The target is a DNA-binding response regulator from Hyphomicrobiales.

Target sequence: MRILLLEDEPLIALEVEDLCRENGVQEVVTHSVFDEAEAAIAGQFDIAVVDLILRGKSALPLADRLKSAQIPIVFTTGGDAESQLAERFPDAPLVKKPYTGMELIDAIRSVRDRSGSI

Starting minibinder sequence: PRRSKLDRVLRIIKEEARDDNPKLGERIDMFLELRARRREARRRGDDEEAEEVDRIMQAVFFIVVEGVREYLQRRRRRNDDDDDDDEEQ

Computed backbone of the complex, before any changes:
Amino acid sequence: MRILLLEDEPLIALEVEDLCRENGVQEVVTHSVFDEAEAAIAGQFDIAVVDLILRGKSALPLADRLKSAQIPIVFTTGGDAESQLAERFPDAPLVKKPYTGMELIDAIRSVRDRSGSI
Amino acid sequence: PRRSKLDRVLRIIKEEARDDNPKLGERIDMFLELRARRREARRRGDDEEAEEVDRIMQAVFFIVVEGVREYLQRRRRRNDDDDDDDEEQ
């Protein structure tokens, strides 16, 4: 399983990478810059974990691209964006900061199970 | 077990902030101790303890993240004041 992580806080990105490896993820590719993240979408990912705000910009255009590519999404947020997300991305879990590591891993597992295989 | 990149980065930040912000160093130490405790619990197969530690880590980690961000922003303003003369040649 390859995960695309869109997170601009370096410490959070490093913790998420460690959590994913500890839970059986083979590779996490992290991008913190909008243009680099957009280019990476072609790289064939099984799941994307997307911070709603990436370096001061909304990540929703990237999420639209991920949805078009049929890549399941887990959103993370430090703010109040739930109502907009529910209408545009009804199948994507939203994990609010501060979250536990298990909250994030459970959200990743939930979208993998829907999209992956069974 | 090998030290993670996160643990290494946090130890560097703690050392750099030792004189300026010792409270940040204490919070980093608490977080690193909790990470080690979670790792040990997982090694033993004690998923209940690992999950309990994970819940304790929730607030500590995000306090550390905020504290590091504030520290680096403050250090950056000091450096900008000292290094204002030229960043490109």

All structures and outcomes described here are computed predictions that have not been verified by measurement.

Q: Binder R38, on helix 2, forms a salt bridge with target E15. What does R38H do?

A: This candidate scores above the starting design, and R38H is kept. H38 makes no steady contact, but binder R39 gains a salt bridge with target E22, so the benefit may be indirect.

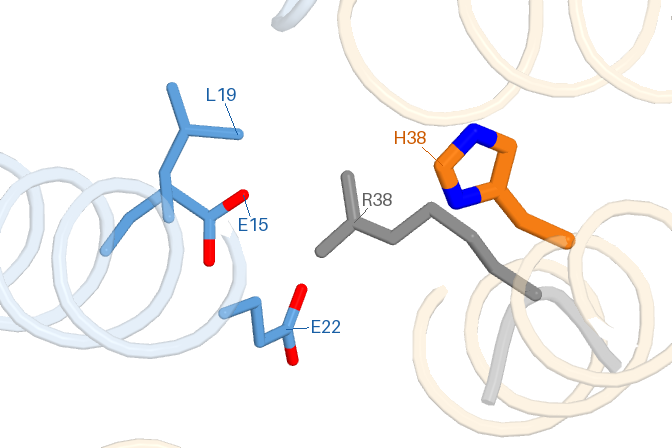
R38H is shown with the old side chain in gray, the new one in orange, and target E15, L19 and E22 in blue. Dashes in these pictures mark polar contacts in a single prediction; the description keeps to bonds found in a majority of the models.

Q: Binder R42 pairs with target E22 and hydrogen-bonds to N23. On helix 3, F61 rests against target L11, I12 and E15, and F62 against target I12, K97, P98 and Y99. How does R42E/F61R/F62M fare?

A: It scores far below the best design so far. E42 puts a like charge beside target E22, and M62 only grazes the surface. R61 bridges to target E15 but leaves L11 and I12. Repulsion and lost hydrophobic packing could both contribute.

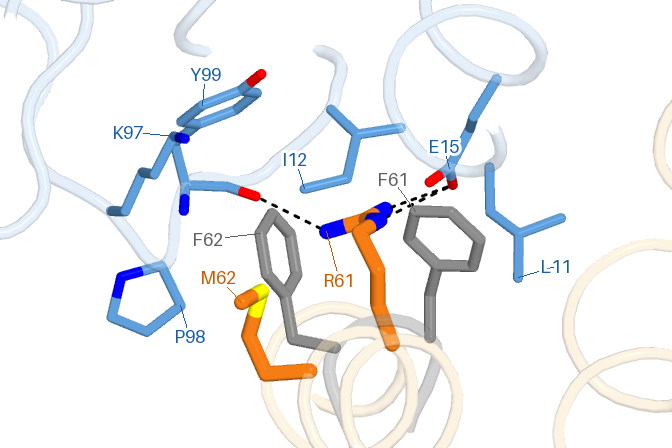
F61R and F62M are shown with target L11, I12, E15, K97, P98 and Y99.

Q: Binder S4, in a loop, hydrogen-bonds to target D18, while H38 has no steady partner. What comes of S4T/H38L?

A: The pair is expected to hurt and is dropped. T4 keeps the hydrogen bond and adds packing against target D18, and L38 remains unengaged, so the contacts do not explain the decline.

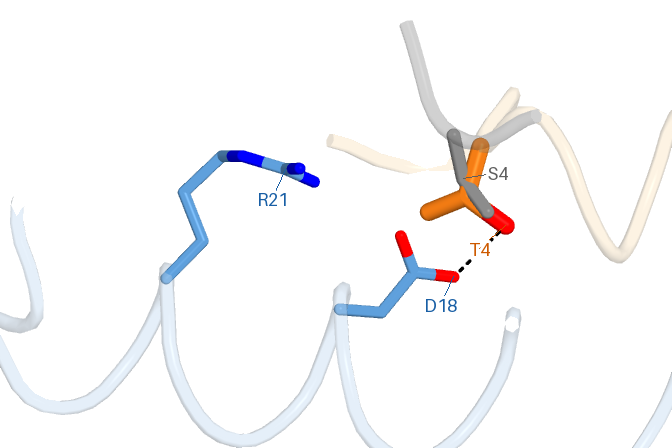
S4T is shown with target D18 and R21.

Q: What about F62I alone, replacing the ring that lies against target I12, K97, P98 and Y99?

A: It scores about level with the best design so far, and F62 stays. I62 only brushes target P98, and some polar contacts elsewhere disappear. The ring therefore seems less essential than its contacts suggest.

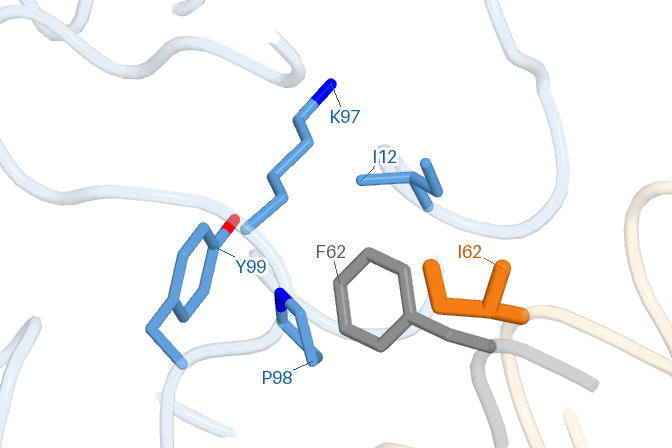
F62I is shown with target I12, K97, P98 and Y99.

Q: The neighbouring binder ring covers target L11, I12 and E15. What does F61I do?

A: It is predicted to weaken binding greatly. I61 reaches only target E15, and binder R35 and R39 lose salt bridges to target E15 and E22. The shorter, branched side chain probably cannot span the gap to the hydrophobic patch at target L11 and I12.

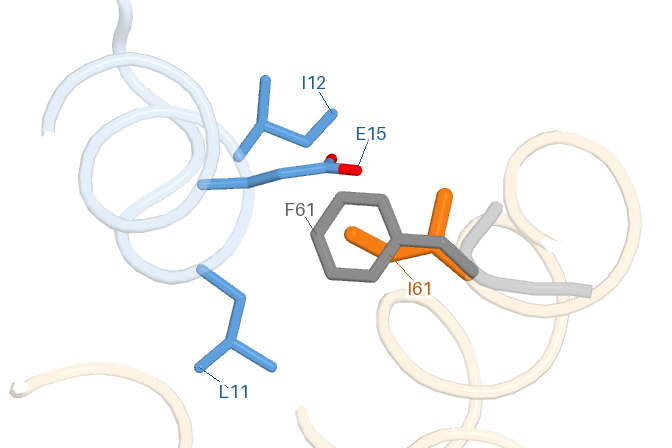
F61I is shown with target L11, I12 and E15.

Q: Binder V9, on helix 1, grazes target L11 and L14, R35 pairs with target E15 and D18, and F61 covers the hydrophobic patch. How does V9I/R35K/F61Y compare?

A: This candidate underperforms badly in silico. I9 remains marginal, and K35 holds only target D18. Y61 hydrogen-bonds to the backbone of target L11, but both it and binder F62 lose target I12. The added hydroxyl may shift the ring, though its effect is not isolated.

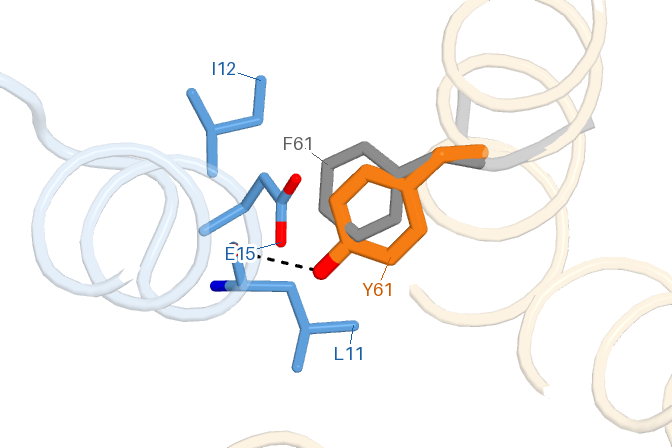
F61Y is shown with target L11, I12 and E15.

Q: Binder R39 pairs with target E22. On helix 3, D54 touches target T100 and hydrogen-bonds to the backbone of G101 and M102, while V65 sits against target E9, L11 and I12. What follows from R39Y/D54N/V65N?

A: It falls far below the best design so far. Y39 and N54 make only glancing contact, and N65 hydrogen-bonds to target E9 but loses L11. Plausible costs include removing a carboxylate suited to backbone NH groups and putting a polar amide on a hydrophobic patch.

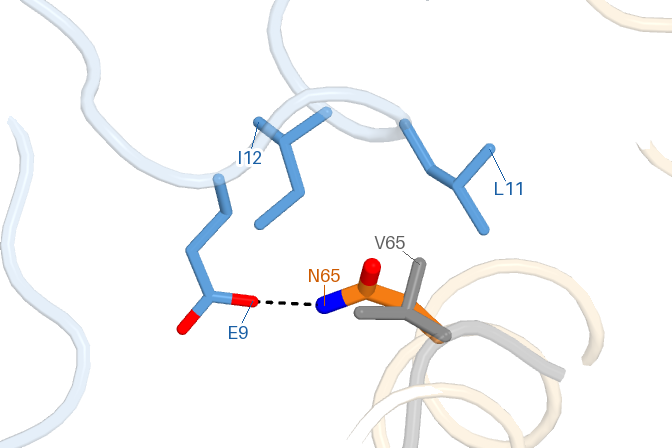
V65N is shown with target E9, L11 and I12.

Q: Binder F61 touches target L11, I12 and E15, and R69, farther along helix 3, pairs with target E9. What is the effect of F61W/R69N?

A: Binding is predicted to weaken sharply. W61 misses target I12, N69 hardly reaches target E9, and binder L6 and V65 lose target L11. The larger ring may push its neighbours away, although the lost salt bridge could also matter.

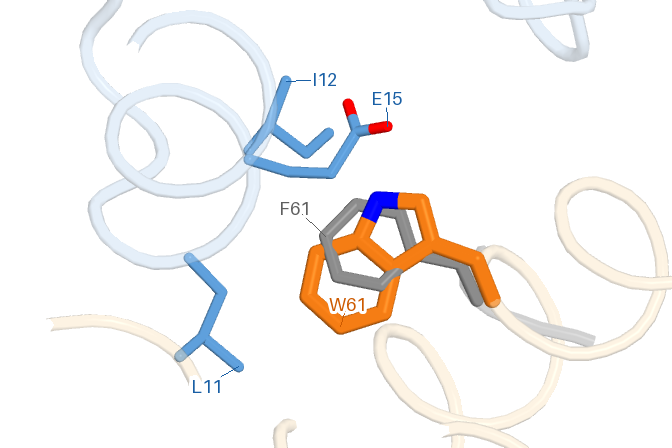
F61W is shown with target L11, I12 and E15.

Q: Binder E70, on helix 3, has no steady target contact. What does E70K do?

A: The prediction hardly moves, and the edit is not kept. K70 also finds no partner, which probably explains why the charge reversal is tolerated.

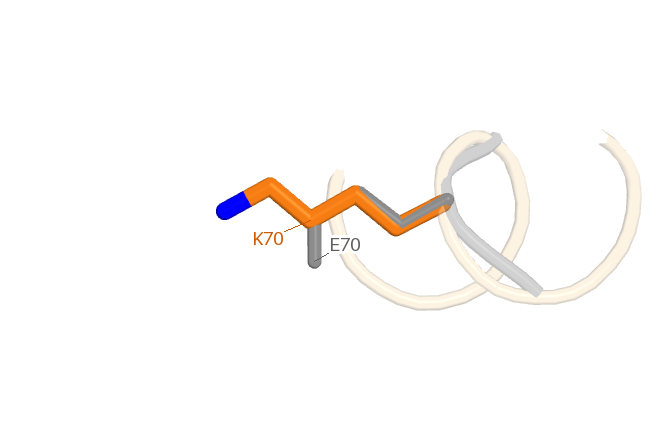
E70K is shown, with no target residue close enough to draw.

Q: Binder R35 forms salt bridges with target E15 and D18. How does R35Q fare?

A: It is expected neither to help nor to hurt, so R35 stays. Q35 only skims target E15, suggesting that these bridges add little net benefit, perhaps because water competes for the charges.

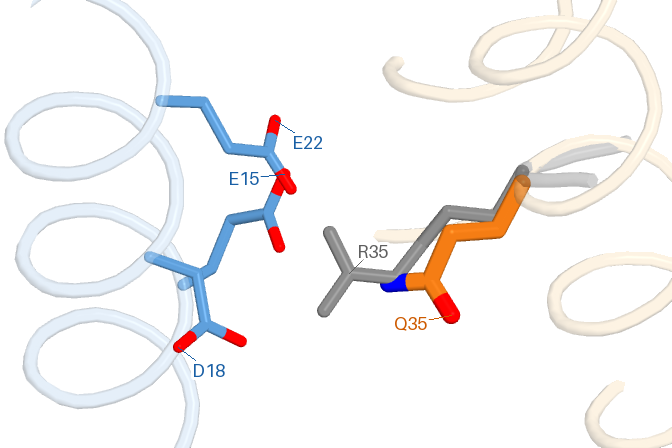
R35Q is shown with target E15, D18 and E22.

Q: What about R69K, at the binder's salt bridge to target E9?

A: This candidate roughly ties with the best design so far and is set aside. K69 lies against target E9 without bridging to it, so that bridge appears dispensable.

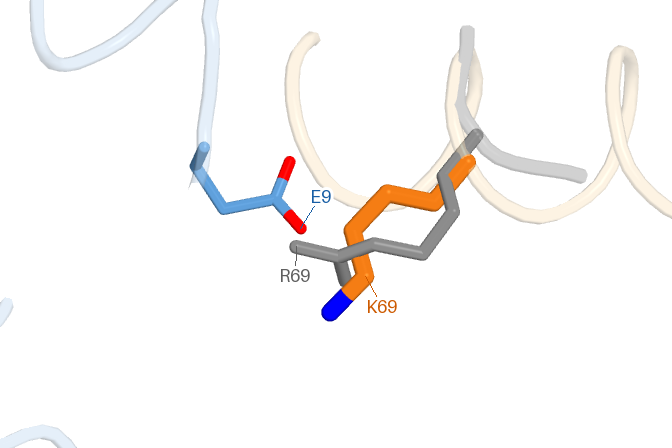
R69K is shown with target E9.

Q: Binder E51 and M57, both on helix 3, make no steady target contact. What does E51R/M57K do?

A: It outperforms the best design so far in silico, and both edits carry forward. R51 leans on target M102, and K57 forms a salt bridge with target E15. Binder Q58 trades its hydrogen bond to target E15 for one to the Y99 backbone. Added positive charge plausibly suits this acidic target, but neither edit can be credited alone.

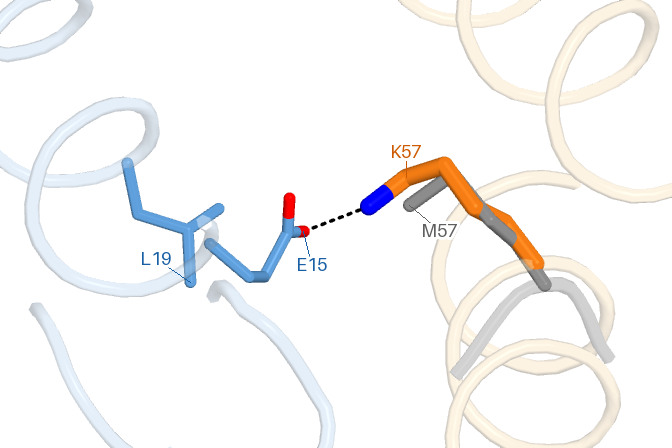
M57K is shown with target E15 and L19.

Q: Binder R51 touches target M102, F62 meets target I12 and the K97 to Y99 loop, and R69 pairs with target E9. How does R51Q/F62Y/R69A compare?

A: The combination is expected to hurt substantially. Q51 and A69 have no steady contacts, and Y62 loses target Y99. Since positions 62 and 69 each tolerated an earlier edit, the cost may come from these particular replacements or from accumulated losses.

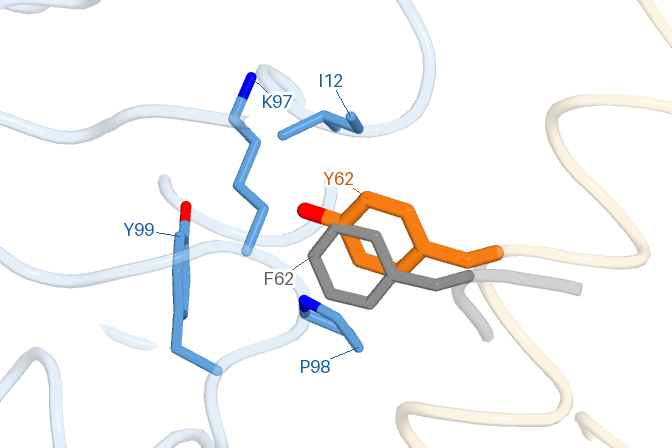
F62Y is shown with target I12, K97, P98 and Y99.

Q: Binder L6, on helix 1, nestles against target L11, L14 and E15. R35 pairs with target E15 and D18, and F61 covers the hydrophobic patch. What comes of L6D/R35H/F61I?

A: It scores far below the best design so far. The binder cannot be placed reliably, so its new contacts are unknown. F61I was already costly alone, and D6 would likely bring negative charge close to the target's leucines and E15.

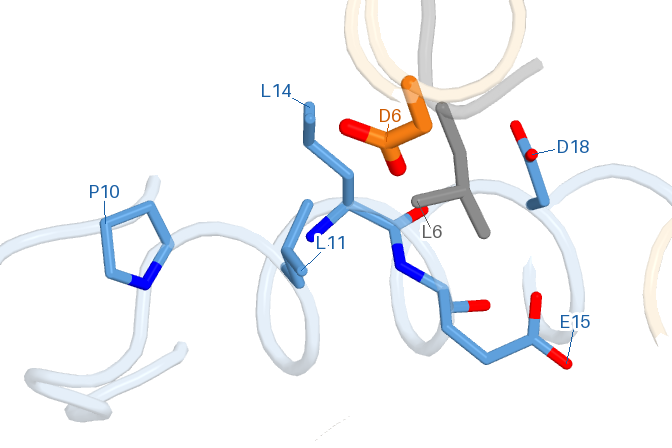
L6D is laid onto the earlier design's pose, with target P10, L11, L14, E15 and D18.

Q: Binder K5 touches target L14, and R39 pairs with target E22. Q58 lies against target Y99 and T100, hydrogen-bonding to the Y99 backbone. What does K5M/R39K/Q58L do?

A: A large loss of binding is predicted. M5 keeps target L14, but K39 disengages, and L58 settles on target P98 and Y99 without the hydrogen bond. Binder D54 also loses its bond to target M102. These polar losses may add up.

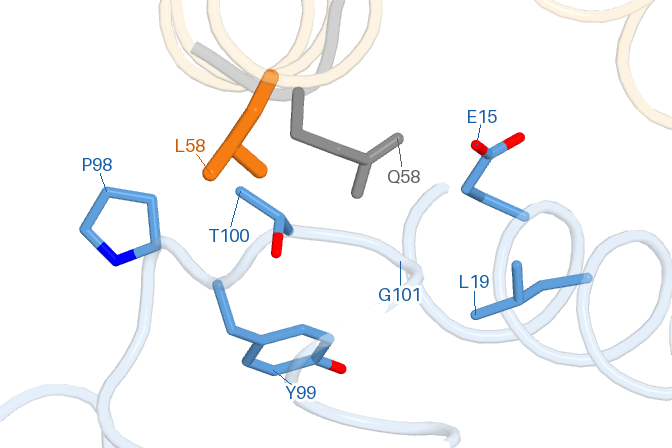
Q58L is shown with target E15, L19 and P98 to G101.

Q: Binder S4 hydrogen-bonds to target D18, R35 pairs with target E15 and D18, and Q58 meets target Y99 and T100. How does S4T/R35K/Q58M fare?

A: It is predicted to strengthen binding, and all three edits are kept. T4 adds packing against target D18, and K35 preserves the salt bridges. M58 gives up the backbone hydrogen bond but spans target E15, Y99 and T100, while binder D54 gains packing against target G101. Flexible methionine may fit well between the target's helix and loop, though no candidate isolates it.

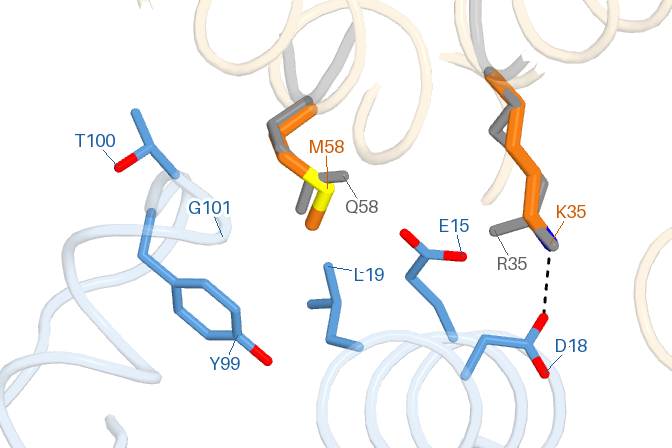
Q58M and R35K are shown with target E15, D18, L19 and Y99 to G101.

Q: With binder M58 now touching target E15, Y99 and T100, what does M58K do?

A: In silico, it underperforms by a wide margin. K58 hydrogen-bonds to the backbone of target P98 but leaves E15, and binder R42 loses target E22. Partly burying a charge here probably costs more than the new bond returns.

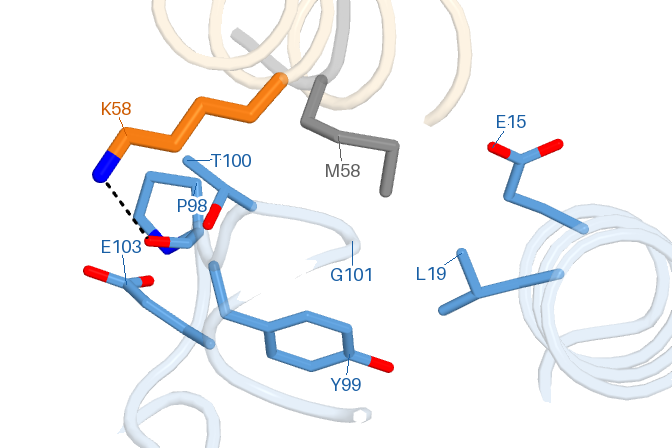
M58K is shown with target E15, L19, P98 to G101 and E103.

Q: Binder R42 holds target E22 and N23, F61 covers target L11, I12 and E15, and F62 meets target I12 and K97 to Y99. What follows from R42T/F61R/F62L?

A: This candidate lands far below the best design so far. T42 disengages, and L62 keeps only target P98. R61 again bridges to target E15 while abandoning L11 and I12, which suggests that a salt bridge cannot replace that packing.

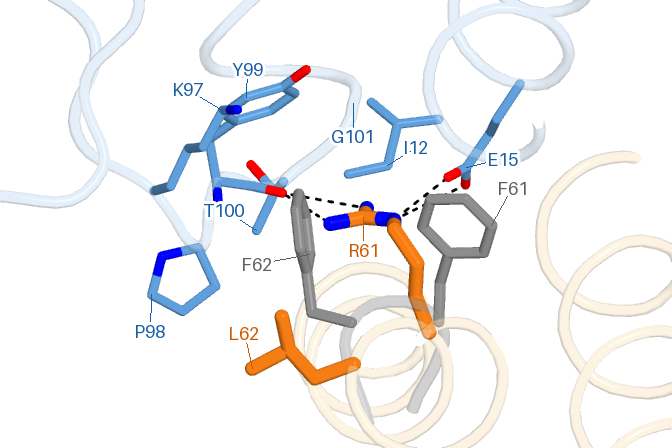
F61R and F62L are shown with target I12, E15 and K97 to G101.

Q: Binder T4 contacts target D18, D54 holds target T100 to M102, and M58 spans target E15, Y99 and T100. How does T4Y/D54Y/M58W compare?

A: It is expected to hurt and is dropped. W58 additionally reaches target L19 and G101, but Y4 disengages and Y54 loses the hydrogen bond to target G101. Binder K35 and R42 also lose their bridges to target D18 and E22. The bulky rings may gain local contact at the expense of the wider fit.

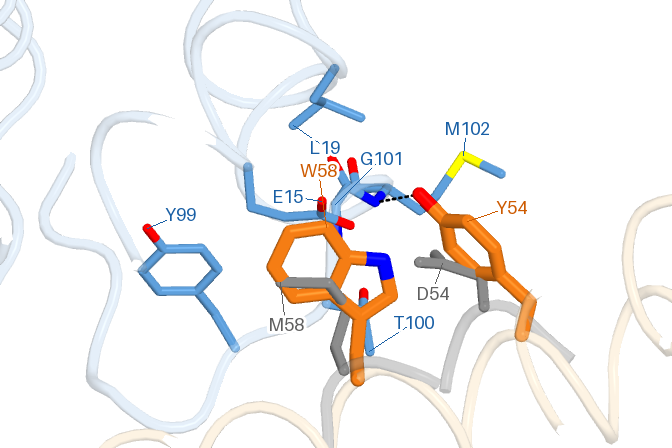
M58W and D54Y are shown with target E15, L19 and Y99 to M102.

The best design overall carries S4T/R35K/R38H/E51R/M57K/Q58M. It scores far above the start, and its interface is confidently predicted.

Final sequence: PRRTKLDRVLRIIKEEARDDNPKLGERIDMFLELKARHREARRRGDDEEAREVDRIKMAVFFIVVEGVREYLQRRRRRNDDDDDDDEEQ

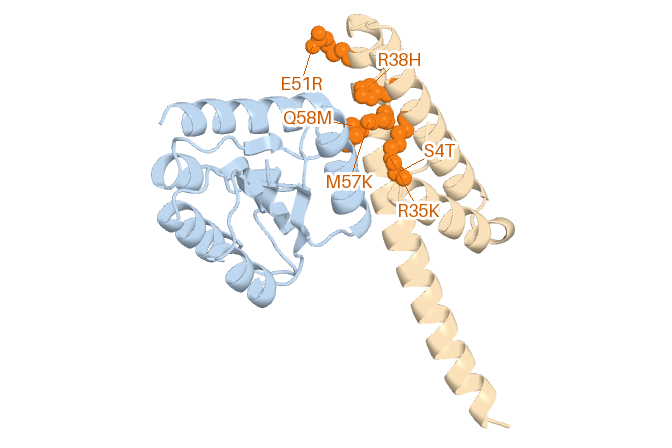
The final complex is shown with the target in pale blue, the binder in pale orange, and side chains that differ from the start as orange spheres.

The predictions favor a binder that covers the hydrophobic patch at target L11 and I12 with F61 and V65, supported by L6, L10, F62 and V68. Phenylalanine at 61 is the clearest preference, since every candidate replacing it scores far lower and none is modelled reaching target I12 from that position.

Beside this patch, they favor aspartate at binder position 54 for the backbone of target G101 and M102, and flexible, uncharged methionine at 58. Basic side chains at binder positions 35, 42 and 57 complement target E15, D18 and E22, although the salt bridges from binder positions 35 and 69 appear individually dispensable. The predictions argue against lysine at 58 and, less certainly because the edits came in groups, against acids at 6 or 42, a polar side chain at 65, and bulky rings at 4, 54 and 58 together.